# Fitting a minibinder to a DUF1445 domain-containing protein

How does a small protein grip a surface where greasy side chains lie beside charged ones? This site on a bacterial DUF1445 domain-containing protein mixes alanine, valine and leucine with acidic groups and exposed backbone. A binder must cover the nonpolar parts without leaving polar atoms cut off from both water and a partner. All structures and binding changes described here are computed predictions, not observations.

Target sequence: MIGCSFSFEAELLAAGIEVRHITEGVNVPMYNTNLPLQGAGALHGNMVVSMRPIPASQVAKAVEVTAAIPRVHGAPIHVGNPASLGIKDLSHPDYGDPVTIKDGELPVFWPCGVTPQNAIM

Starting minibinder, 79 residues: QNYSSRYSQLVRYRDKKTGEVKDEGNYSPELQRLAEKLRGLPVSEWLAAAEEFARENPNARVFWYDEEKGYYILVLLRR

The predicted pose of the binder on its target:
């Protein structure tokens, strides 16, 4: 099962796109968002996203490469302003570790979740 | 290099250090025209103009990022 971690990161690397948390030797930063999960009743959850800074010139390629993974959450759900997702501070992820965002890079957000949640639901 | 075969993109931003406005991307003709239109507009009008473009081009997505007065507009256009 593919989620926001290893398999699409391999595709990014194969396309020549740096994966910053791998370069920095830390865990990918993840954030709670203001996007409700489907079936919000009993689960009362919001979507969690991972963030990877991507040079602006490479964003379209990152979208293409990850969108080609048909099983799960391949394409980004958002690029840019974290406030649109209800994220207040990129330097303080809810899970994982912060990463450096360099000049000329945009934060790119993918859904997190490698296991489909089928609550008994 | 890292050019997409399925998307064209336009990135327009203001460099934080110099204040210089820059455009980057692999433009389709539609995005080249948008880039030219944006060059005639103040930063405060960039997002609205890009959103008008997206209303006219349903295969386009518009994003923005404001990192400490460095404004970024990204328009992705799926072919």
């Amino acid at each position: 099962m593919i989620g926001c971690s290893f398999s699409f990161e391999a595709e990014l690397l194969a396309a020549g796109i740096e994966v910053r948390h791998i370069t920095e030797g830390v865990n990918v930063p993840m954030y709670n968002t203001n996007l409700p999960l489907q079936g919000a009743g009993a689960l009362h959850g919001n979507m969690v996203v991972s963030m990877r800074p991507i040079p602006a010139s490479q964003v379209a390629k990152a979208v293409e490469v990850t969108a080609a993974i048909p099983r799960v959450h391949g394409a980004p759900i958002h690029v840019g302003n974290p406030a649109s997702l209800g994220i207040k501070d990129l330097s303080h992820p809810d899970y994982g570790d912060p990463v450096t965002i360099k000049d000329g890079e945009l934060p790119v957000f993918w859904p997190c979740g490698v296991t489909p949640q089928n609550a008994i639901m | 290099q890292n050019y997409s075969s399925r998307y064209s993109q336009l990135v327009r931003y203001r460099d934080k250090k110099t204040g210089e406005v820059k455009d980057e991307g692999n433009y389709s003709p539609e995005l080249q025209r948008l880039a030219e239109k944006l060059r005639g507009l103040p930063v405060s009008e960039w997002l609205a103009a890009a959103e008008e473009f997206a209303r006219e081009n349903p295969n386009a997505r518009v994003f923005w990022y404001d990192e400490e007065k460095g404004y970024y507009i990204l328009v992705l256009l799926r072919r």

Target residues are always marked as such, and all others belong to the binder. At the start, the binder's third and fourth strands lay Y65, Y72 and L74 against target L106, with L76 beside target A60 and V63. A loop near the N-terminus hydrogen-bonds to target E64. Each variant is built on and compared with the reference, the best design so far.

## 1. W64H+Y72I

Is the W64H+Y72I variant predicted to be the better binder? No, it is predicted to be far worse. In the reference, W64 forms a backbone-to-backbone hydrogen bond with target N81, while Y72 bonds to the backbone of target G104 and covers target L106. Isoleucine lacks tyrosine's hydroxyl and reach, which may matter, but the variant cannot be placed reliably, so its contacts are unknown.

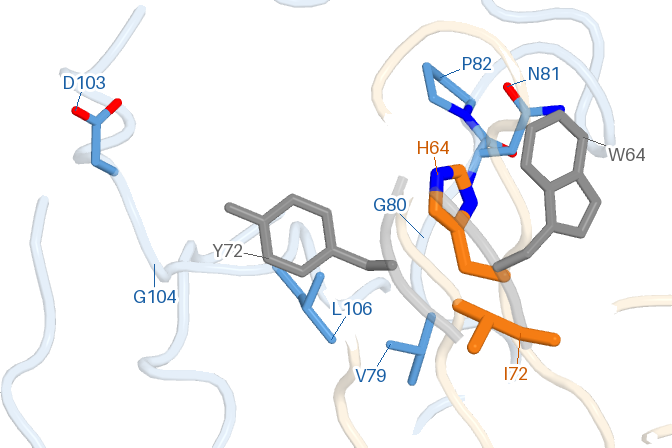
W64H+Y72I overlaid on the reference pose near target N81, G104 and L106, with old side chains gray, new ones orange and target residues blue. Dashes in these pictures mark polar contacts in a single prediction; the description keeps to bonds found in a majority of the models.

## 2. S4D+Y65S

Does S4D+Y65S impair binding? Yes, predicted binding falls sharply, and no dependable complex emerges. Loop residue S4 hydrogen-bonds to target E64, where aspartate would bring like charges together. Y65 spreads across target G80, N81, L106 and P107, a surface too broad for serine. Either mutation could be responsible.

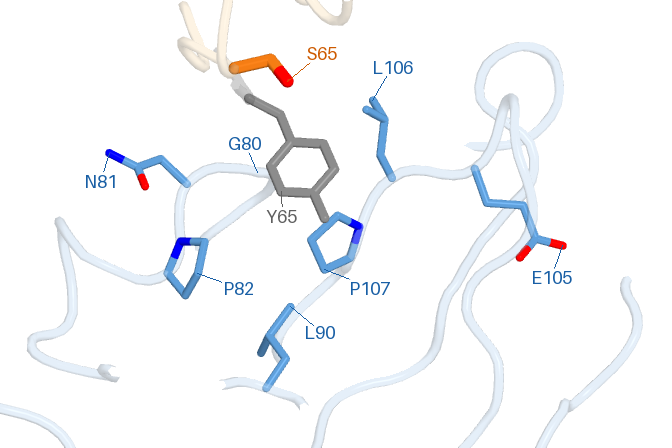
Y65S overlaid on the reference pose near target G80, N81, L106 and P107.

## 3. R6Y+V11I

Would R6Y+V11I make the binder better? Probably not; it is modelled as much worse, with an uncertain position. R6 lies against target E64 and bonds to it through the backbone, while V11, on the first strand, meets target A56. Losing a positive charge near glutamate may hurt, as may extra bulk at position 11.

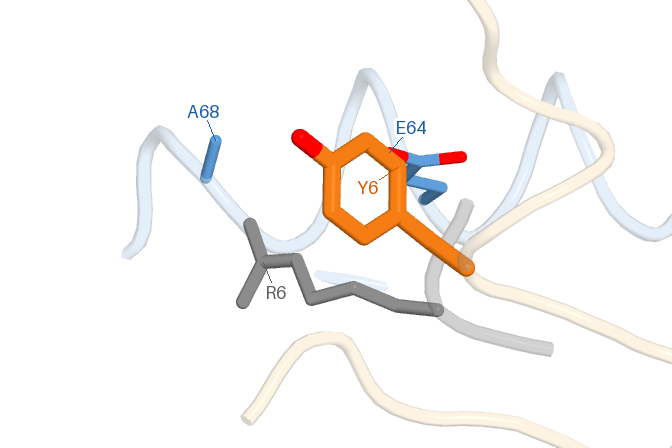
R6Y beside target E64 and A68.

## 4. D23E+L74I+L76Y

Is D23E+L74I+L76Y predicted to bind better? Yes, far better, and it becomes the reference. L74 touches target V59, V79 and L106; I74 exchanges target V79 for target A56. L76 meets target A60 and V63, whereas Y76 lies against target A60 and E64 and hydrogen-bonds to the glutamate. A ring tipped with a hydroxyl plausibly suits this border between nonpolar and charged surface. Position 23 makes no lasting contact in either design.

The binder also shifts. Y3 gains target K61 and V65, and Y7 gains target A60, while N2 leaves target K61 and S4 loses its bond to target E64. No single mutation can take the credit.

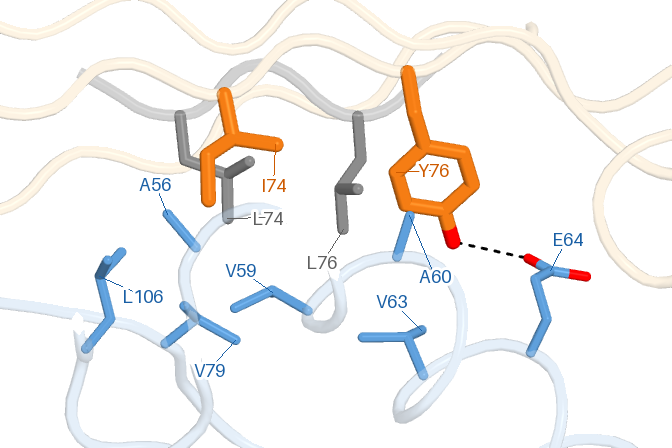
L74I+L76Y among target A56, V59, A60, E64 and L106.

## 5. R14A+G70Y

Does R14A+G70Y impair binding? No, it greatly improves predicted binding, and both mutations join the reference. G70, on the fourth strand, has no stable partner, but Y70 rests against target D103. W64 stops packing against target N81, and K69 against target D103, although K69 forms a salt bridge there in the new reference. The added ring may help by covering more of the target loop. Position 14 has no persistent contact either way, yet an indirect benefit remains possible.

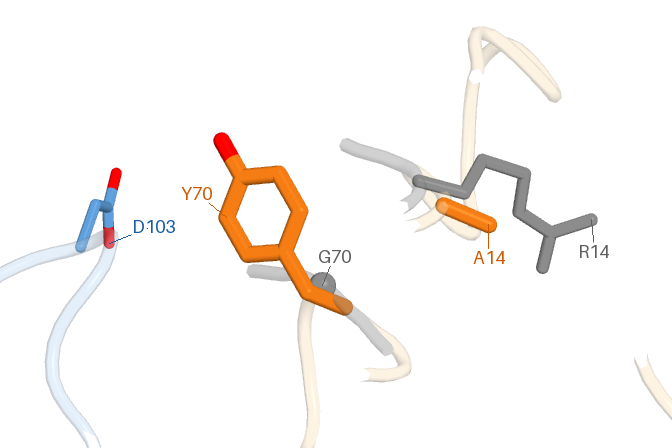
G70Y+R14A shown with target D103.

## 6. K69R+R78N

Would K69R+R78N make the binder better? Probably not; the prediction is much worse and gives no trustworthy arrangement. In the reference, K69 pairs with target D103, and fourth-strand R78 lies along target E64 in a salt bridge. K69R preserves its charge while R78N removes one, making R78N the likelier cause.

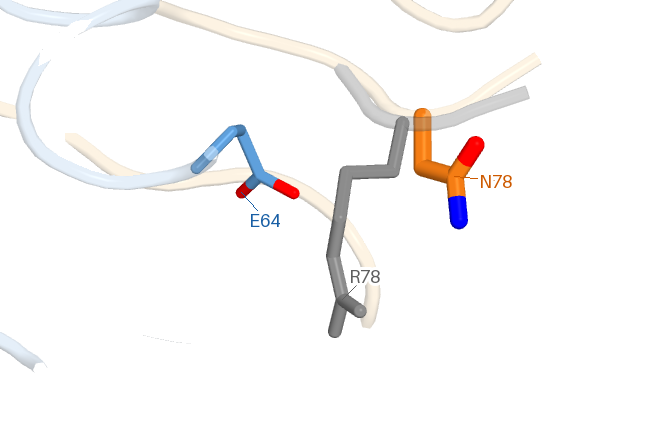
R78N overlaid on the reference pose beside target E64.

## 7. Y70H+I74M+Y76H

Is Y70H+I74M+Y76H predicted to be the better binder? No, it is far worse, and its binding geometry is unresolved. Histidines offer smaller rings where Y70 meets target D103 and Y76 now spans target A60, V63 and E64. Flexible methionine replaces branched I74 against target A56, V59 and L106. Any of these could loosen the fourth strand's fit.

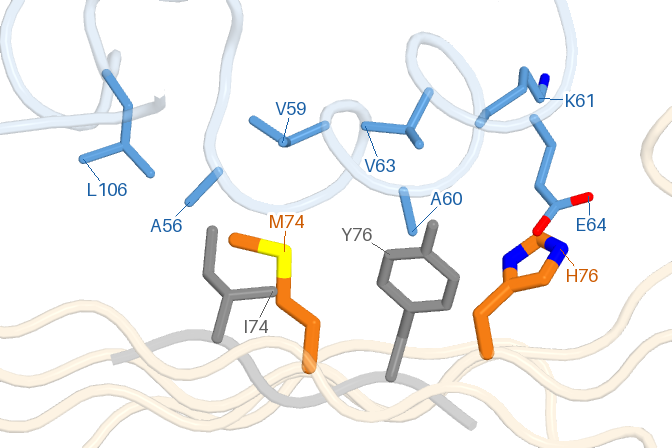
I74M+Y76H near target A56, V59, A60, V63, E64 and L106.

## 8. E24Y+Y70G

Does E24Y+Y70G impair binding? Yes, the predicted loss is large, with no clear docking position. E24, on the second strand, only grazes target S57, and Y70G removes the ring beside target D103. The result fits a useful role for Y70, but a bulky tyrosine at position 24 could also interfere.

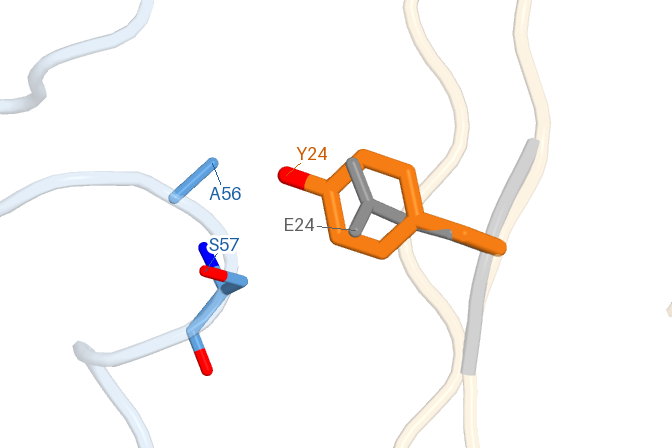
E24Y overlaid on the reference pose near target A56 and S57.

## 9. Y72F+I74K+R78A

Would Y72F+I74K+R78A make the binder better? Probably not; it is predicted to be far worse, and its contacts cannot be assigned. Phenylalanine lacks the hydroxyl that Y72 offers the backbone of target G104. Lysine brings charge to the nonpolar patch of target A56, V59 and L106, and alanine cannot replace R78's salt bridge to target E64. Each is a plausible cost.

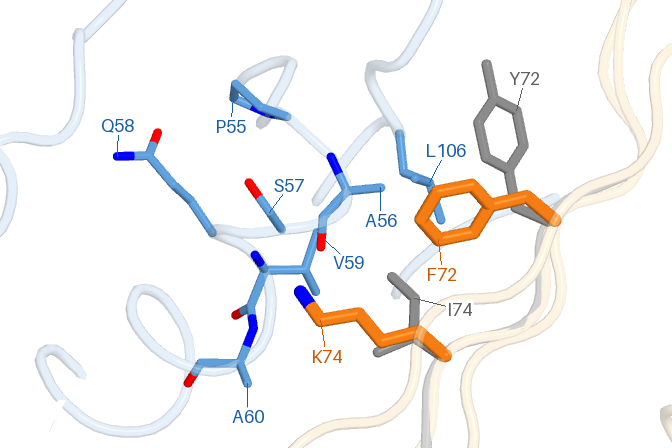
Y72F+I74K overlaid on the reference pose near target A56, V59 and L106.

## 10. E24I+Y72F+I74A

Is E24I+Y72F+I74A expected to bind better? No, much worse, with no reliable placement. E24I alters a marginal contact with target S57, and I74A shortens a side chain that reaches target A56, V59 and L106. The hydroxyl facing target G104 is again missing, but both Y72F variants also change I74, so its separate value is unknown.

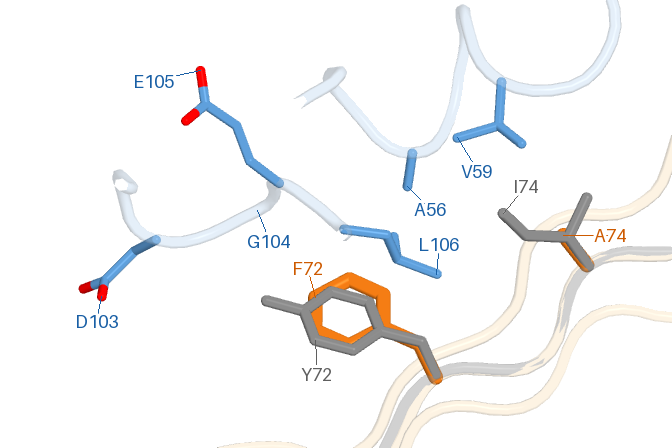
Y72F+I74A overlaid on the reference pose near target A56, V59, G104 and L106.

## 11. D66A+Y76Q+R78I

Does D66A+Y76Q+R78I impair binding? Yes, modelled binding is severely impaired and the complex is poorly defined. Third-strand D66 holds target N81 through a backbone hydrogen bond, which alanine could in principle keep. Y76 and R78 both engage target E64, so losing the ring and the charge together may be the greater problem.

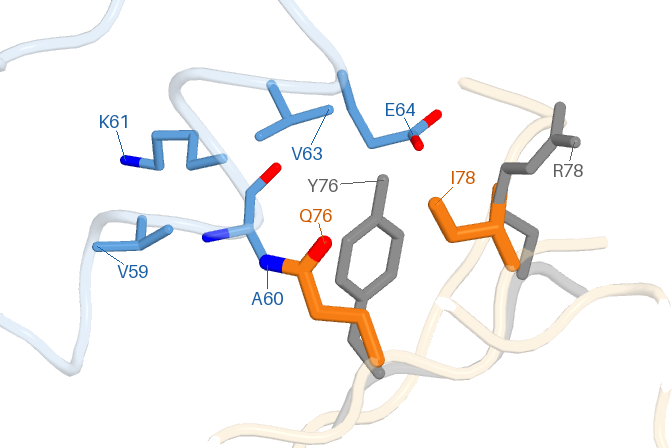
Y76Q+R78I overlaid on the reference pose near target A60, V63 and E64.

## 12. A48E+E67S+Y76I

Would A48E+E67S+Y76I make the binder better? Probably not; predicted binding is about the same, and the reference stays. Positions 48 and 67 have no consistent target partner before or after. I76 only brushes target V59 and V63, giving up Y76's hydrogen bond to target E64.

Meanwhile, S5 and the R6 backbone gain bonds to target E64, Y7 trades target A60 for target V63, and Y3 leaves target K61 and V65. The new loop bonds may compensate, suggesting that the glutamate can be satisfied in different ways.

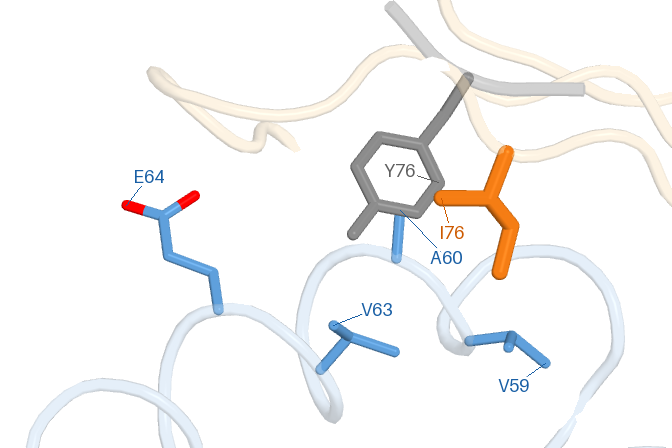
Y76I beside target V59, A60, V63 and E64.

## 13. Y3I+K69A

Is Y3I+K69A predicted to be the better binder? No, it is comparable and is not carried forward. I3 keeps Y3's contacts with target K61 and V65 and adds target E64, which Y7 releases. A69 loses the salt bridge to target D103. That bridge may be worth little, as is common for exposed ion pairs, or I3 may offset its loss.

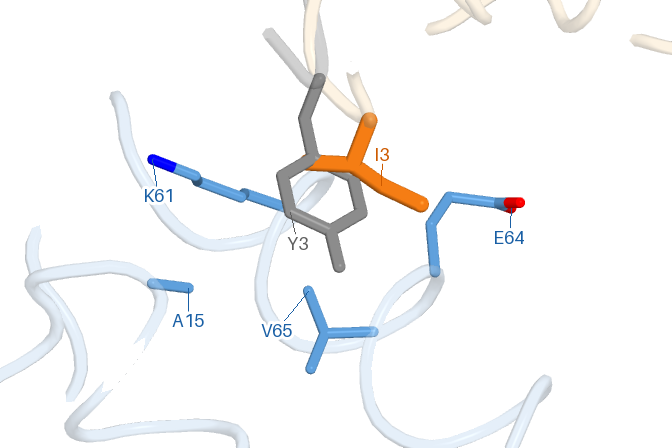
Y3I near target K61, E64 and V65.

## 14. E24Y+Y76L

Does E24Y+Y76L impair binding? Yes, computed binding drops steeply, leaving the binder's position in doubt. Leucine cannot reproduce Y76's hydrogen bond to target E64, but neither can the isoleucine tolerated in variant 12. E24Y, near target S57, also appears in the much weaker variant 8 prediction, which makes it a suspect without isolating it.

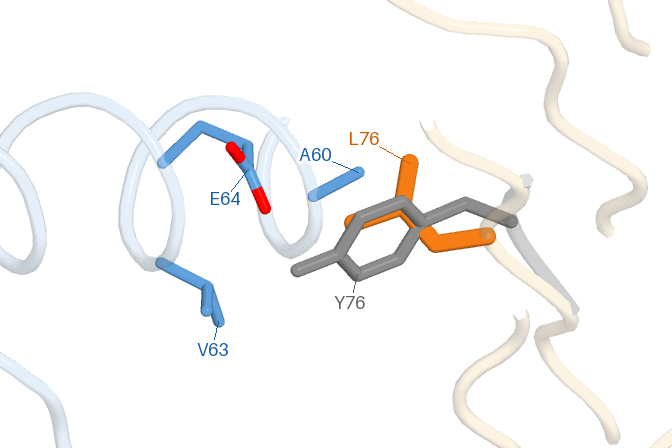
Y76L overlaid on the reference pose near target A60, V63 and E64.

## 15. W64Q+Y70H+R78Y

Would W64Q+Y70H+R78Y make the binder better? Probably not; it looks far worse in the prediction, which yields no convincing complex. W64 now only skims target V79, G80 and N81, though it might support the binder's own fold. Y70H shrinks the ring against target D103, and R78Y removes the charge paired with target E64. These effects cannot be separated.

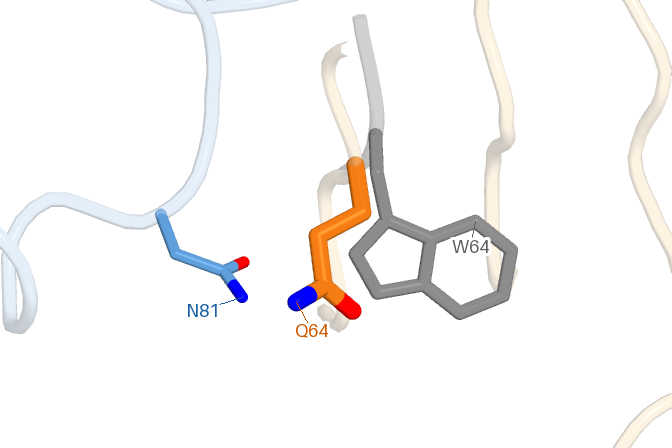
W64Q beside target N81.

## 16. Q9M+D66T

Is Q9M+D66T predicted to bind better? No, far worse. First-strand Q9 hydrogen-bonds to the backbone of target S57, whereas M9 settles against target V59, A60 and V63. T66 loses D66's backbone bond to target N81.

The binder shifts, bringing Y7 to target A67, Y13 to target A56 and E24 to target S57. Y3 loses target K61 and V65, and Y7 loses target A60. The new packing apparently fails to repay the lost hydrogen bonds and altered alignment.

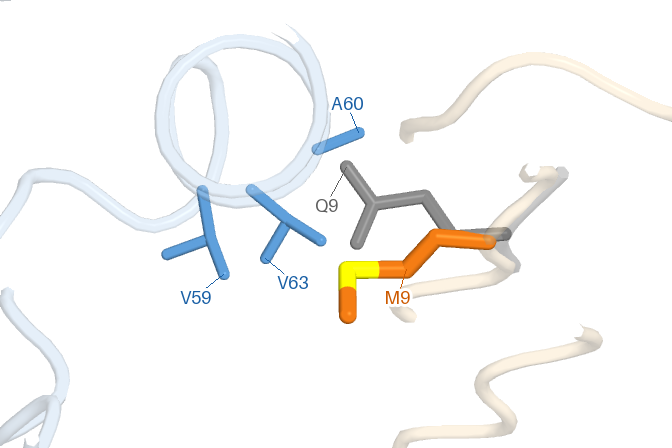
Q9M near target V59, A60 and V63, with the old binder overlaid on the new pose.

## 17. V11Y+E24L+K69E

Does V11Y+E24L+K69E impair binding? Yes, it is expected to bind much more weakly, and no secure placement is found. Tyrosine may crowd the spot where V11 meets target A56, while E24L changes a glancing contact with target S57. K69E turns attraction to target D103 into likely repulsion, a harsher change than the neutral alanine of variant 13.

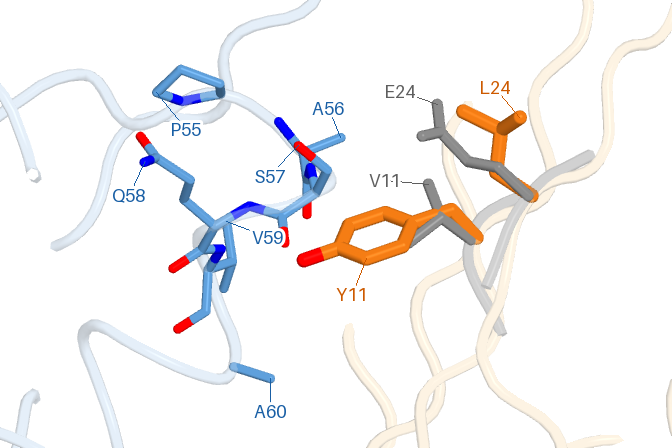
V11Y+E24L overlaid on the reference pose near target A56, S57 and A60.

## 18. Y7S+R78K

Would Y7S+R78K make the binder better? Probably not; it is predicted to be much worse, with undetermined contacts. Y7 lies across target A60, K61 and E64 and bonds to the backbone of target K61, a span serine cannot match. Lysine keeps R78's charge for target E64, so the lost ring seems the likelier cause, although arginine's shape may matter too.

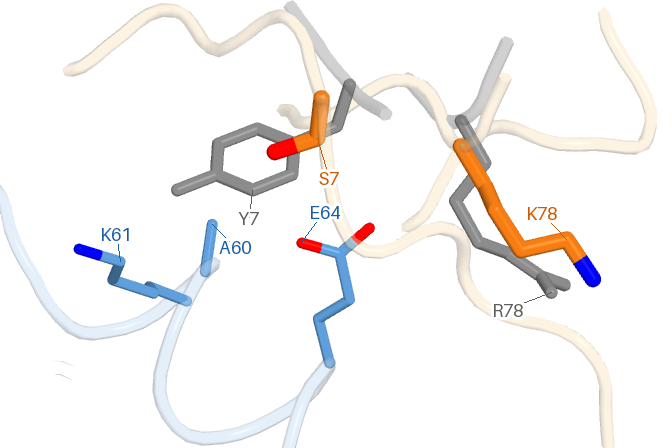
Y7S+R78K beside target A60, K61 and E64.

## The resulting design

The best design is variant 5, which carries R14A+D23E+G70Y+L74I+L76Y. It is predicted to bind far better than the start, and its interface is modelled with confidence.

Final sequence: QNYSSRYSQLVRYADKKTGEVKEEGNYSPELQRLAEKLRGLPVSEWLAAAEEFARENPNARVFWYDEEKYYYIIVYLRR

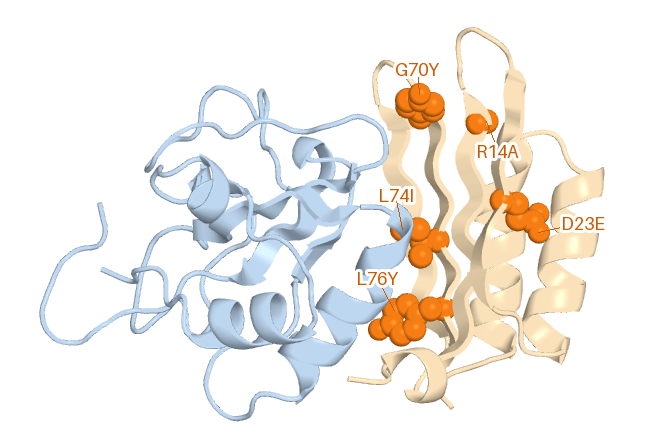
The whole final complex, with the target pale blue, the binder pale orange and side chains that differ from the start as orange spheres.

## What this target wants from a binder

The predictions favor a nonpolar center bordered by tyrosines and hydrogen bonds. I74 fits against target A56, V59 and L106, supported by compact V11 and aromatic F63 and Y65. Y70 covers target D103. Y7, Q9 and Y72 bond to the target's backbone, and D66 contributes a backbone bond to target N81.

Target E64 is served by Y76 and positively charged R78. Every variant replacing R78 is predicted to be far worse, whereas isoleucine at 76 is tolerated in a variant where the N-terminal loop supplies hydrogen bonds. Isoleucine at 3 and alanine at 69 are also tolerated together.

The predictions argue against charge or a very small side chain at 74, shrinking the rings at 7, 65, 70 and 72, tyrosine at 11 or 24, and acidic residues facing target E64 or D103. They also caution against trading backbone hydrogen bonds for greasy contact. Because every variant combines mutations, these preferences for individual positions remain inferences.